Scientist: What surface does this minibinder cover on its target, the AP complex subunit sigma?

Colleague: A hydrophobic helical patch, flanked by basic residues and the target's tail. The binder lays its second and third helices across it. Every structure and outcome here comes from computation, not from measurement.

Scientist: The target sequence is: MQFMLLFSRQGKLRLQKWYVPLSDKEKKKITRELVQTVLARKPKMCSFLEWRDLKIVYKRYASLYFCCAIEDQDNELITLEIIHRYVELLDKYFGSVCELDIIFNFEKAYFILDEFLLGGEVQETSKKNVLKAIEQADLLQEKTENMYHSKSFIGYKKAY

The starting binder is: PSKLTPKEVAKFNEQLDDAEDFLDTQGDNFANPKDKEGIKEAIAVARAEVAEGAKSGSVSRKSIKLMLKKIRKTIKLALRLKKAA

A model of the two together, with the target as the first chain:
């Protein structure tokens, strides 16, 4: 996997994760072009498309699009399963997940993704173990916030 | 799911209008100004989903109600962090 993008039905970027070294200029260009291409597709079109030398796998969950770029040797069906698993992790953590949870808790959404994937590869397949690692990280964050006098409970940040 | 009726659209938009009006009356009551911006963005997302639900059957009433619930909860939490001016 070269990258994952989460964007709204309106084309607003909610999360971006890059596993390849690209400049910020190139990341913005790719993001704009892919978001436009995916949103222009009719609702009944398949979740796969070819873009440049990459395969794009995307899925919409309510108001949010999950979009992954993979190489020719990578499996599109495994990539769809990765998207589904990430949505399940978000759902178990936030409870009845929706786009607003990503807006309000941007840093946590990245943390969950990083516990699930390392370098674009599945690091942990057990939802229980991923959620346990996240729980341990939440405890550490709470201790740090108590030490520095609590920051905003809405943790949304710009994408990396 | 079926398209939202005009009555349902008006009811959801009224609840979003109430939330936005409440935010505007709070002035500096938010300890972190990013909380107010985040809540305004969430209201904009919910409005876009109401509009899509009126246009097509791609948006459930349950998802809009969930967004409203999360917006109200977040407003309450944000305001507890600051004394009135």
């Amino acid at each position: 996997m070269q990258f994952m993008l989460l964007f709204s039905r309106q084309g607003k970027l909610r999360l971006q994760k890059w596993y390849v070294p690209l400049s910020d200029k190139e990341k913005k260009k790719i993001t704009r072009e892919l978001v436009q291409t995916v949103l222009a597709r009719k609702p009944k079109m398949c979740s796969f498309l070819e873009w440049r030398d990459l395969k794009i796998v995307y899925k919409r969950y309510a108001s949010l699009y999950f979009c992954c770029a993979i190489e020719d040797q990578d499996n599109e069906l495994i990539t769809l399963e990765i998207i589904h698993r990430y949505v399940e992790l978000l759902d178990k953590y936030f409870g009845s997940v929706c786009e607003l949870d990503i807006i309000f808790n941007f840093e946590k959404a990245y943390f969950i993704l990083d516990e699930f994937l390392l370098g674009g590869e599945v690091q942990e397949t057990s939802k229980k173990n991923v959620l346990k690692a996240i729980e341990q990280a939440d405890l550490l964050q709470e201790k740090t916030e108590n030490m520095y006098h609590s920051k905003s409970f809405i943790g949304y940040k710009k994408a990396y | 799911p079926s398209k939202l009726t005009p009555k349902e659209v008006a009811k959801f938009n009224e609840q979003l209008d109430d939330a936005e009006d409440f935010l505007d009356t709070q002035g500096d009551n938010f300890a972190n100004p990013k909380d107010k911006e985040g809540i305004k963005e969430a209201i904009a997302v919910a409005r876009a989903e109401v509009a899509e639900g009126a246009k097509s059957g791609s948006v459930s009433r349950k998802s809009i109600k969930l967004m409203l619930k999360k917006i109200r909860k977040t407003i309450k939490l944000a305001l507890r962090l600051k004394k009135a001016a």

What do E49F and E52N in helix 2 do, together with L66I in helix 3?

Colleague: Predicted affinity falls steeply. Binder Glu49 forms a salt bridge with target Arg9, Glu52 rests against that same arginine, and Leu66 touches target Ser96. The variant cannot be placed reliably, so its contacts are unknown. Removing two acids beside an arginine is a plausible cause, though no mutation is isolated.

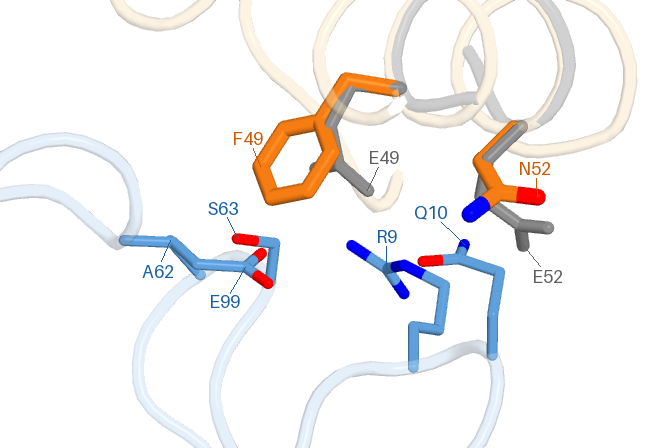
E49F and E52N overlaid on the earlier pose near target Arg9 and Ser63, with old side chains gray, new ones orange and target residues blue. Throughout, dashed lines are the polar contacts of just the one model drawn; the text follows the consensus of the predictions, so the two can differ.

Scientist: And N32D, in the loop before helix 2?

Colleague: It underperforms in silico. Binder Asn32 lies against target Ser152. Aspartate keeps the shape but adds a charge and loses a hydrogen-bond donor. With the variant's pose uncertain, the contacts don't explain the drop.

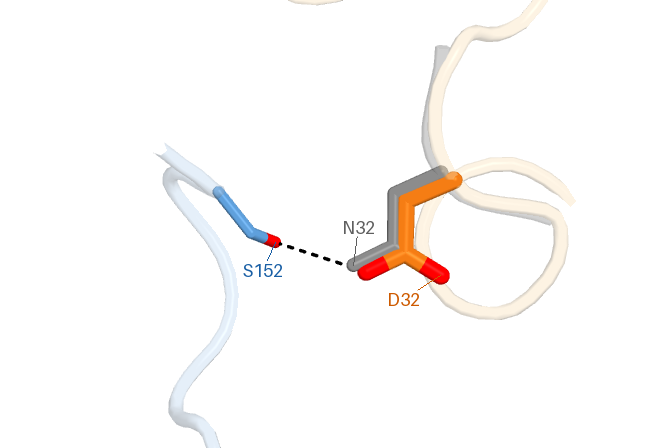
N32D beside target Ser152.

Scientist: What about E49M alone?

Colleague: Predicted affinity falls sharply, and no dependable pose emerges. Methionine has roughly glutamate's reach but no charge, so the likely cost is the salt bridge to target Arg9.

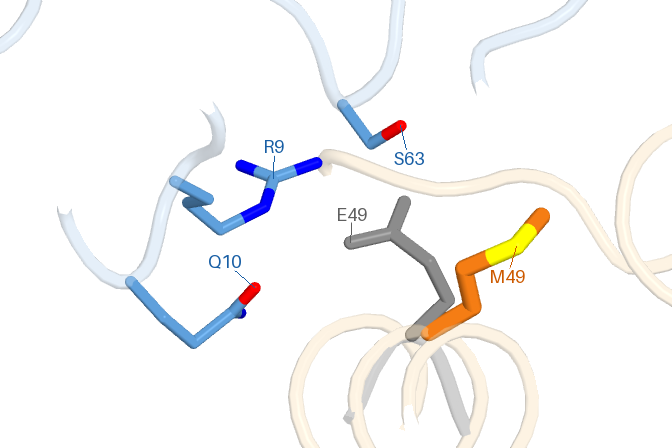
E49M overlaid on the earlier pose, with target Arg9, Gln10 and Ser63.

Scientist: How does A48G, next door, fare?

Colleague: It underperforms badly in silico. Binder Ala48 touches target Gln10. Glycine removes that methyl group and tends to loosen helices; either could matter, but there is no trustworthy pose to consult.

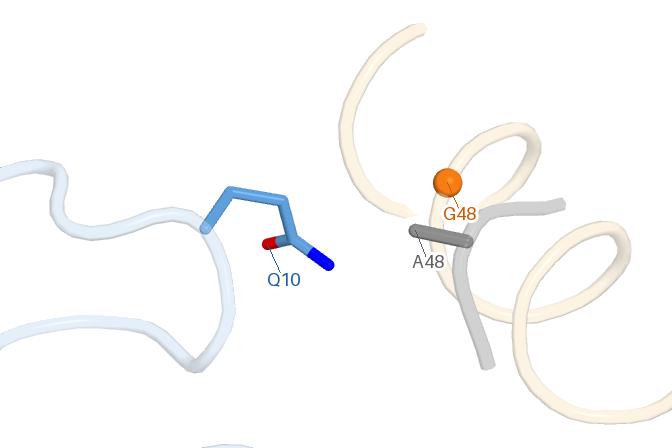
A48G next to target Gln10.

Scientist: And L66F, in helix 3?

Colleague: There is a large fall in predicted affinity. Binder Leu66 sits against Ser96 in a target loop. An aromatic ring may be too bulky there, although the variant's placement is too uncertain to show a clash.

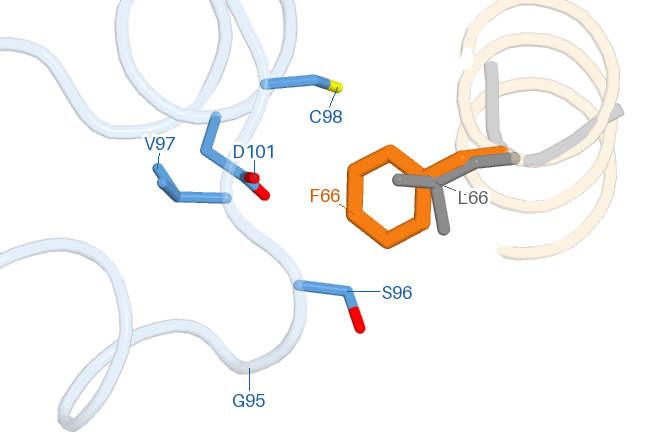
L66F overlaid on the earlier pose, by the target stretch from Gly95 to Cys98.

Scientist: Suppose D35S, M67L and L77A come together?

Colleague: That variant heavily underperforms in silico, with no settled pose. Originally, binder Asp35 hydrogen-bonds to target Ser152, Asp35 and Leu77 both touch target Phe153, and Met67 meets target Leu100. Shorter side chains could weaken the hold on the tail, while branched leucine could fit differently from flexible methionine. These effects can't be separated.

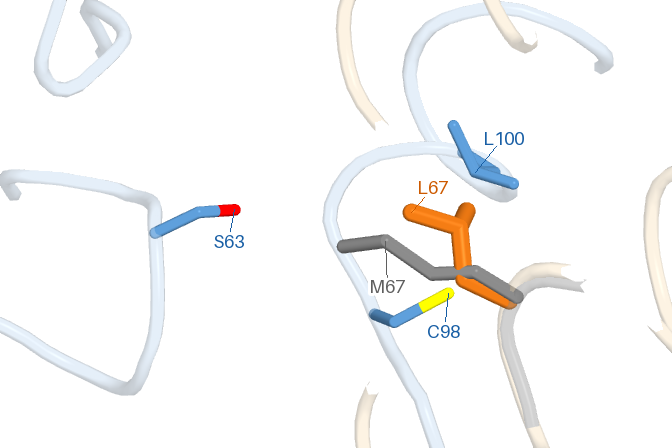
M67L overlaid on the earlier pose, near target Cys98 and Leu100.

Scientist: What happens with E49D?

Colleague: Predicted affinity falls a long way, and the pose becomes unreliable. Aspartate keeps the charge but is one carbon shorter. Alongside the methionine result, this suggests that pairing with target Arg9 takes both charge and reach.

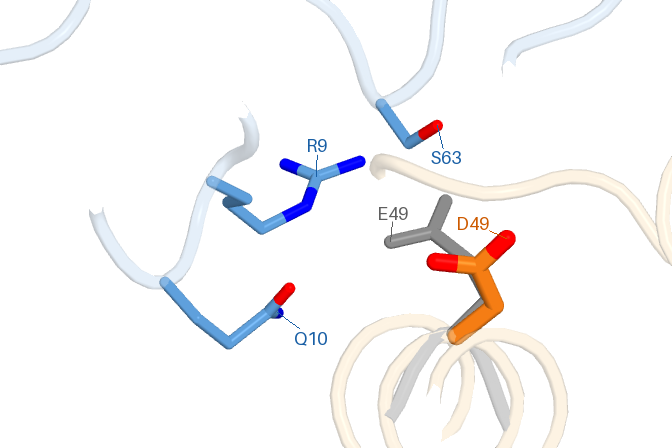
E49D overlaid on the earlier pose, facing target Arg9, Gln10 and Ser63.

Scientist: And E41D and E52D in helix 2, with K70P in helix 3?

Colleague: The combination underperforms by a wide margin in silico. Binder Glu41 bridges to target Lys12 and Arg14. Binder Lys70 hydrogen-bonds to the backbone of target Gly95 and Ser96 and pairs with Asp101. Proline cannot make those side-chain bonds and disrupts helices, while the shortened acids may fall short of their basic neighbors. No clear pose remains, and the blame can't be divided.

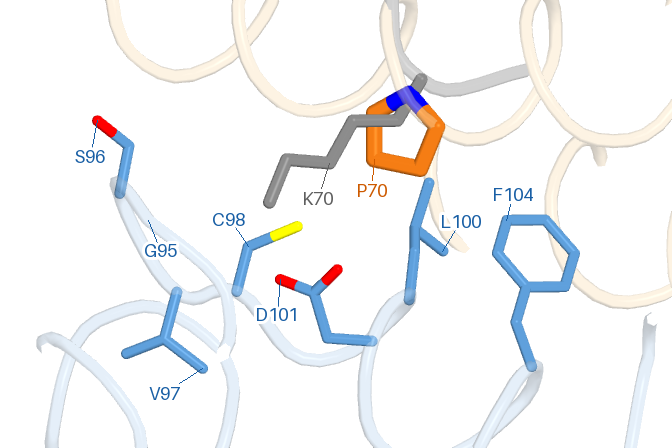
K70P overlaid on the earlier pose, near target Gly95, Ser96 and Asp101.

Scientist: What does S63L do, early in the binder's helix 3?

Colleague: Predicted affinity rises substantially. The serine has no lasting contact with the target, whereas leucine reaches target Ala62. A larger nonpolar side chain probably fills unused space there. This becomes the best design so far, and Leu63 carries forward.

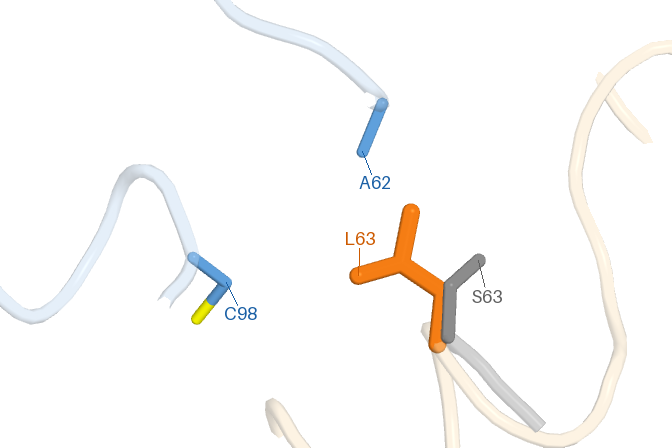
S63L with target Ala62 and Cys98.

Scientist: On that background, what about E49R?

Colleague: It underperforms severely in silico and yields no credible pose. The salt-bridge partner of target Arg9 becomes another positive charge, so repulsion presumably replaces attraction.

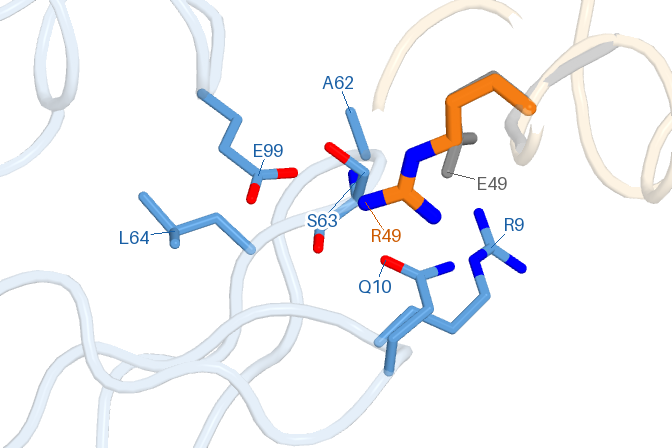
E49R overlaid on the earlier pose, near target Arg9, Ser63 and Glu99.

Scientist: And E41R?

Colleague: Predicted affinity falls markedly. Besides touching target Ile103, binder Glu41 pairs with target Lys12 and Arg14. Arginine would put a positive charge next to both, though that remains inference because the variant's position is unresolved.

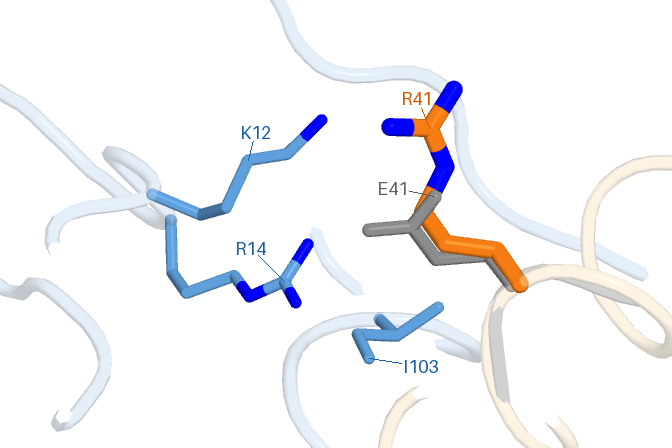
E41R overlaid on the earlier pose, with target Lys12, Arg14 and Ile103.

Scientist: How about A48V, E52P and M67I together?

Colleague: They greatly underperform the best design so far in silico. There, binder Ala48 only grazes target Gln10, Glu52 leans on target Arg9, and Met67 contacts target Leu100. Proline and two beta-branched residues all suit helices less well than what they replace. Distortion is plausible, but the pose is indeterminate and no single cause stands out.

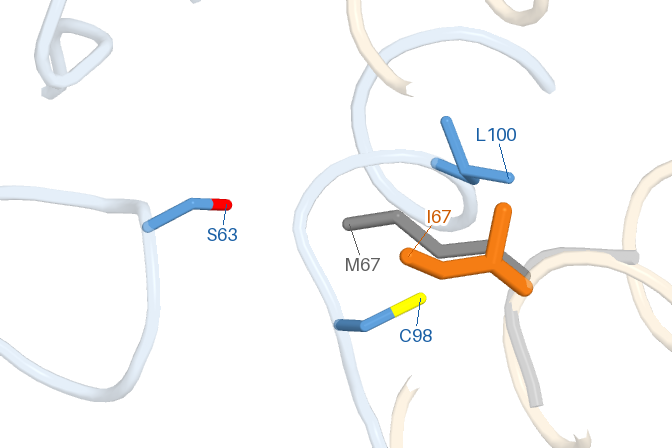
M67I overlaid on the earlier pose, beside target Cys98 and Leu100.

Scientist: What about A19V, in helix 1?

Colleague: Predicted affinity rises. Neither alanine nor valine touches the target consistently, and binder Leu77 loses its contact with target Phe153, so the contacts don't account for the gain. Valine might improve the binder's internal packing. It joins Leu63 in the best design so far.

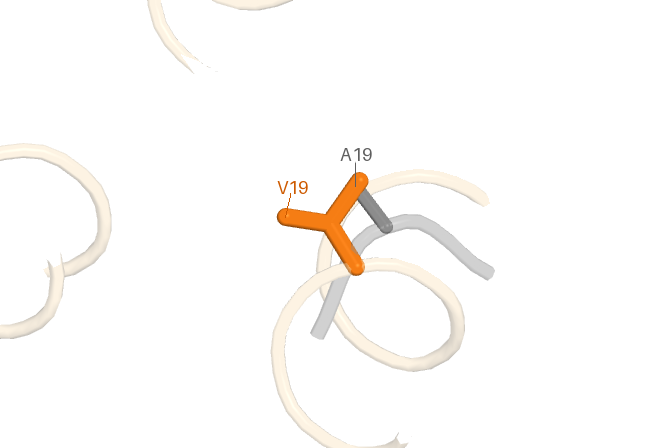
A19V, with no target residue close enough to be drawn.

Scientist: And L81K, near the end of helix 3?

Colleague: Predicted affinity is essentially unchanged. Binder Leu81 now rests on target Lys151, while the replacement lysine makes no persistent contact. That touch on the tail seems to contribute little. Leu81 stays.

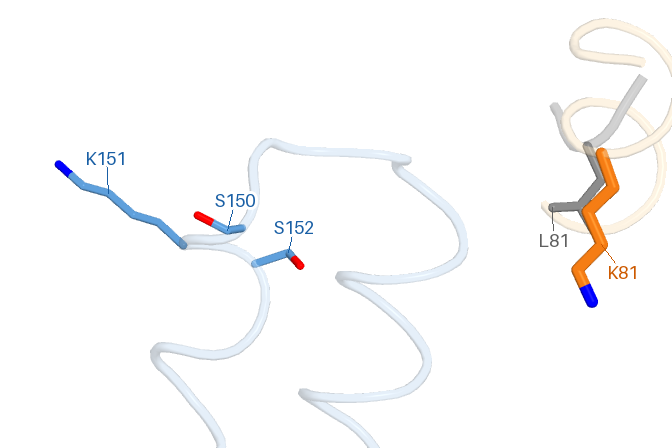
L81K near target Ser150, Lys151 and Ser152.

Scientist: What comes of G38L in helix 2, with L66V and T74K in helix 3?

Colleague: This variant outperforms the best design so far in silico and replaces it, so all three carry forward. Binder Gly38 only brushes target Ile103 and Phe104, whereas Leu38 packs against Phe104, plausibly adding hydrophobic burial. Binder Val66 keeps Leu66's contact with target Ser96 but not its contact with Cys98. Binder Lys74 lies on Phe104, as threonine did. Elsewhere, binder Ser58 loses a hydrogen bond to target Arg9, and Lys70 leaves target Cys98. The gain belongs to the set.

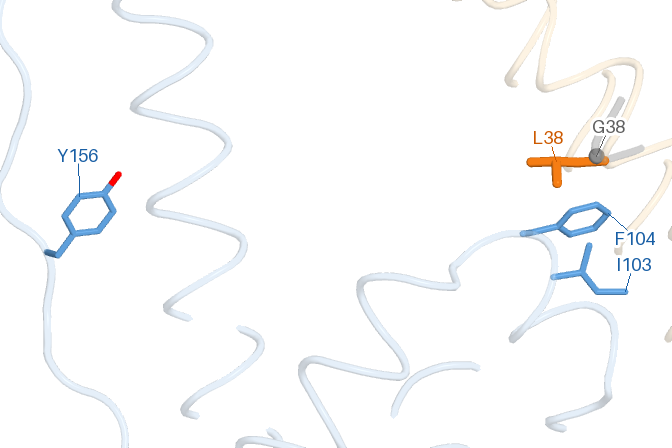
G38L with target Ile103, Phe104 and Tyr156.

Scientist: Then what does K74L do?

Colleague: Predicted affinity falls, so Lys74 stays. Leucine keeps the contact with target Phe104 and adds Phe153. Binder Asp35 and Leu38 also gain tail contacts, and Ser58 recovers its hydrogen bond, but Glu41 stops packing against target Arg14 and Ile103. Perhaps engaging the tail compromises the fit around Glu41.

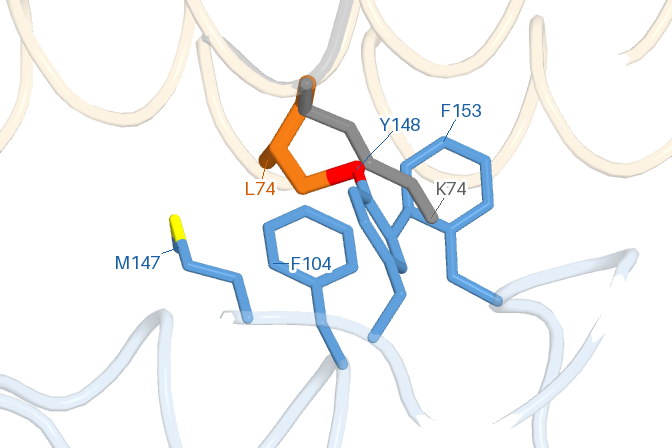
K74L near target Phe104 and Phe153, with the old binder laid onto the new pose.

Scientist: Which design is best overall?

Colleague: The one carrying A19V, G38L, S63L, L66V and T74K. It far outperforms the start in silico, and its interface is confidently modelled.

Its sequence is: PSKLTPKEVAKFNEQLDDVEDFLDTQGDNFANPKDKELIKEAIAVARAEVAEGAKSGSVSRKLIKVMLKKIRKKIKLALRLKKAA

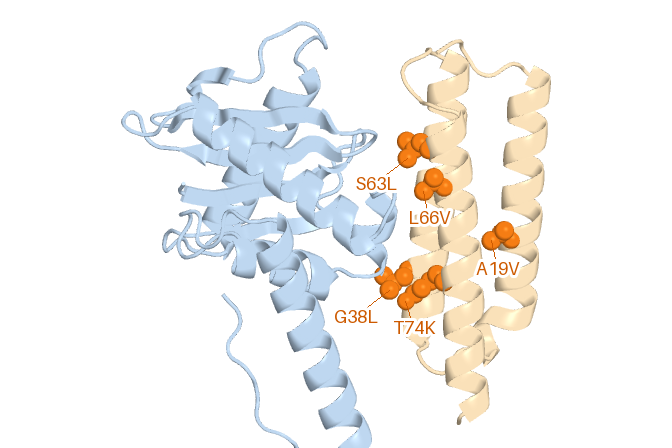
The final complex, with the target pale blue, the binder pale orange and side chains that differ from the start as orange spheres.

Scientist: So what does this target want from a binder?

Colleague: The predictions favor a nonpolar center with charged anchors around it. Binder Ala42, Val45, Met67 and Ile71 cover target Leu100, while Leu38, Ala42 and Lys74 meet target Phe104. Leucine at binder position 63, reaching target Ala62, gives the clearest single gain, and valine at 19 helps from outside the interface.

They also favor glutamate at binder position 49 for target Arg9, and at 41 for target Arg14. Binder Lys70 retains its bonds to target Asp101 and the neighboring loop backbone, though it is never changed alone.

They disfavor shortening, neutralizing or reversing binder Glu49, and likewise arginine at 41, aspartate at 32, glycine at 48, phenylalanine at 66 and leucine at 74. Helical prolines look risky, but appear only in combinations. Extra contact with the target's tail does not by itself raise predicted affinity.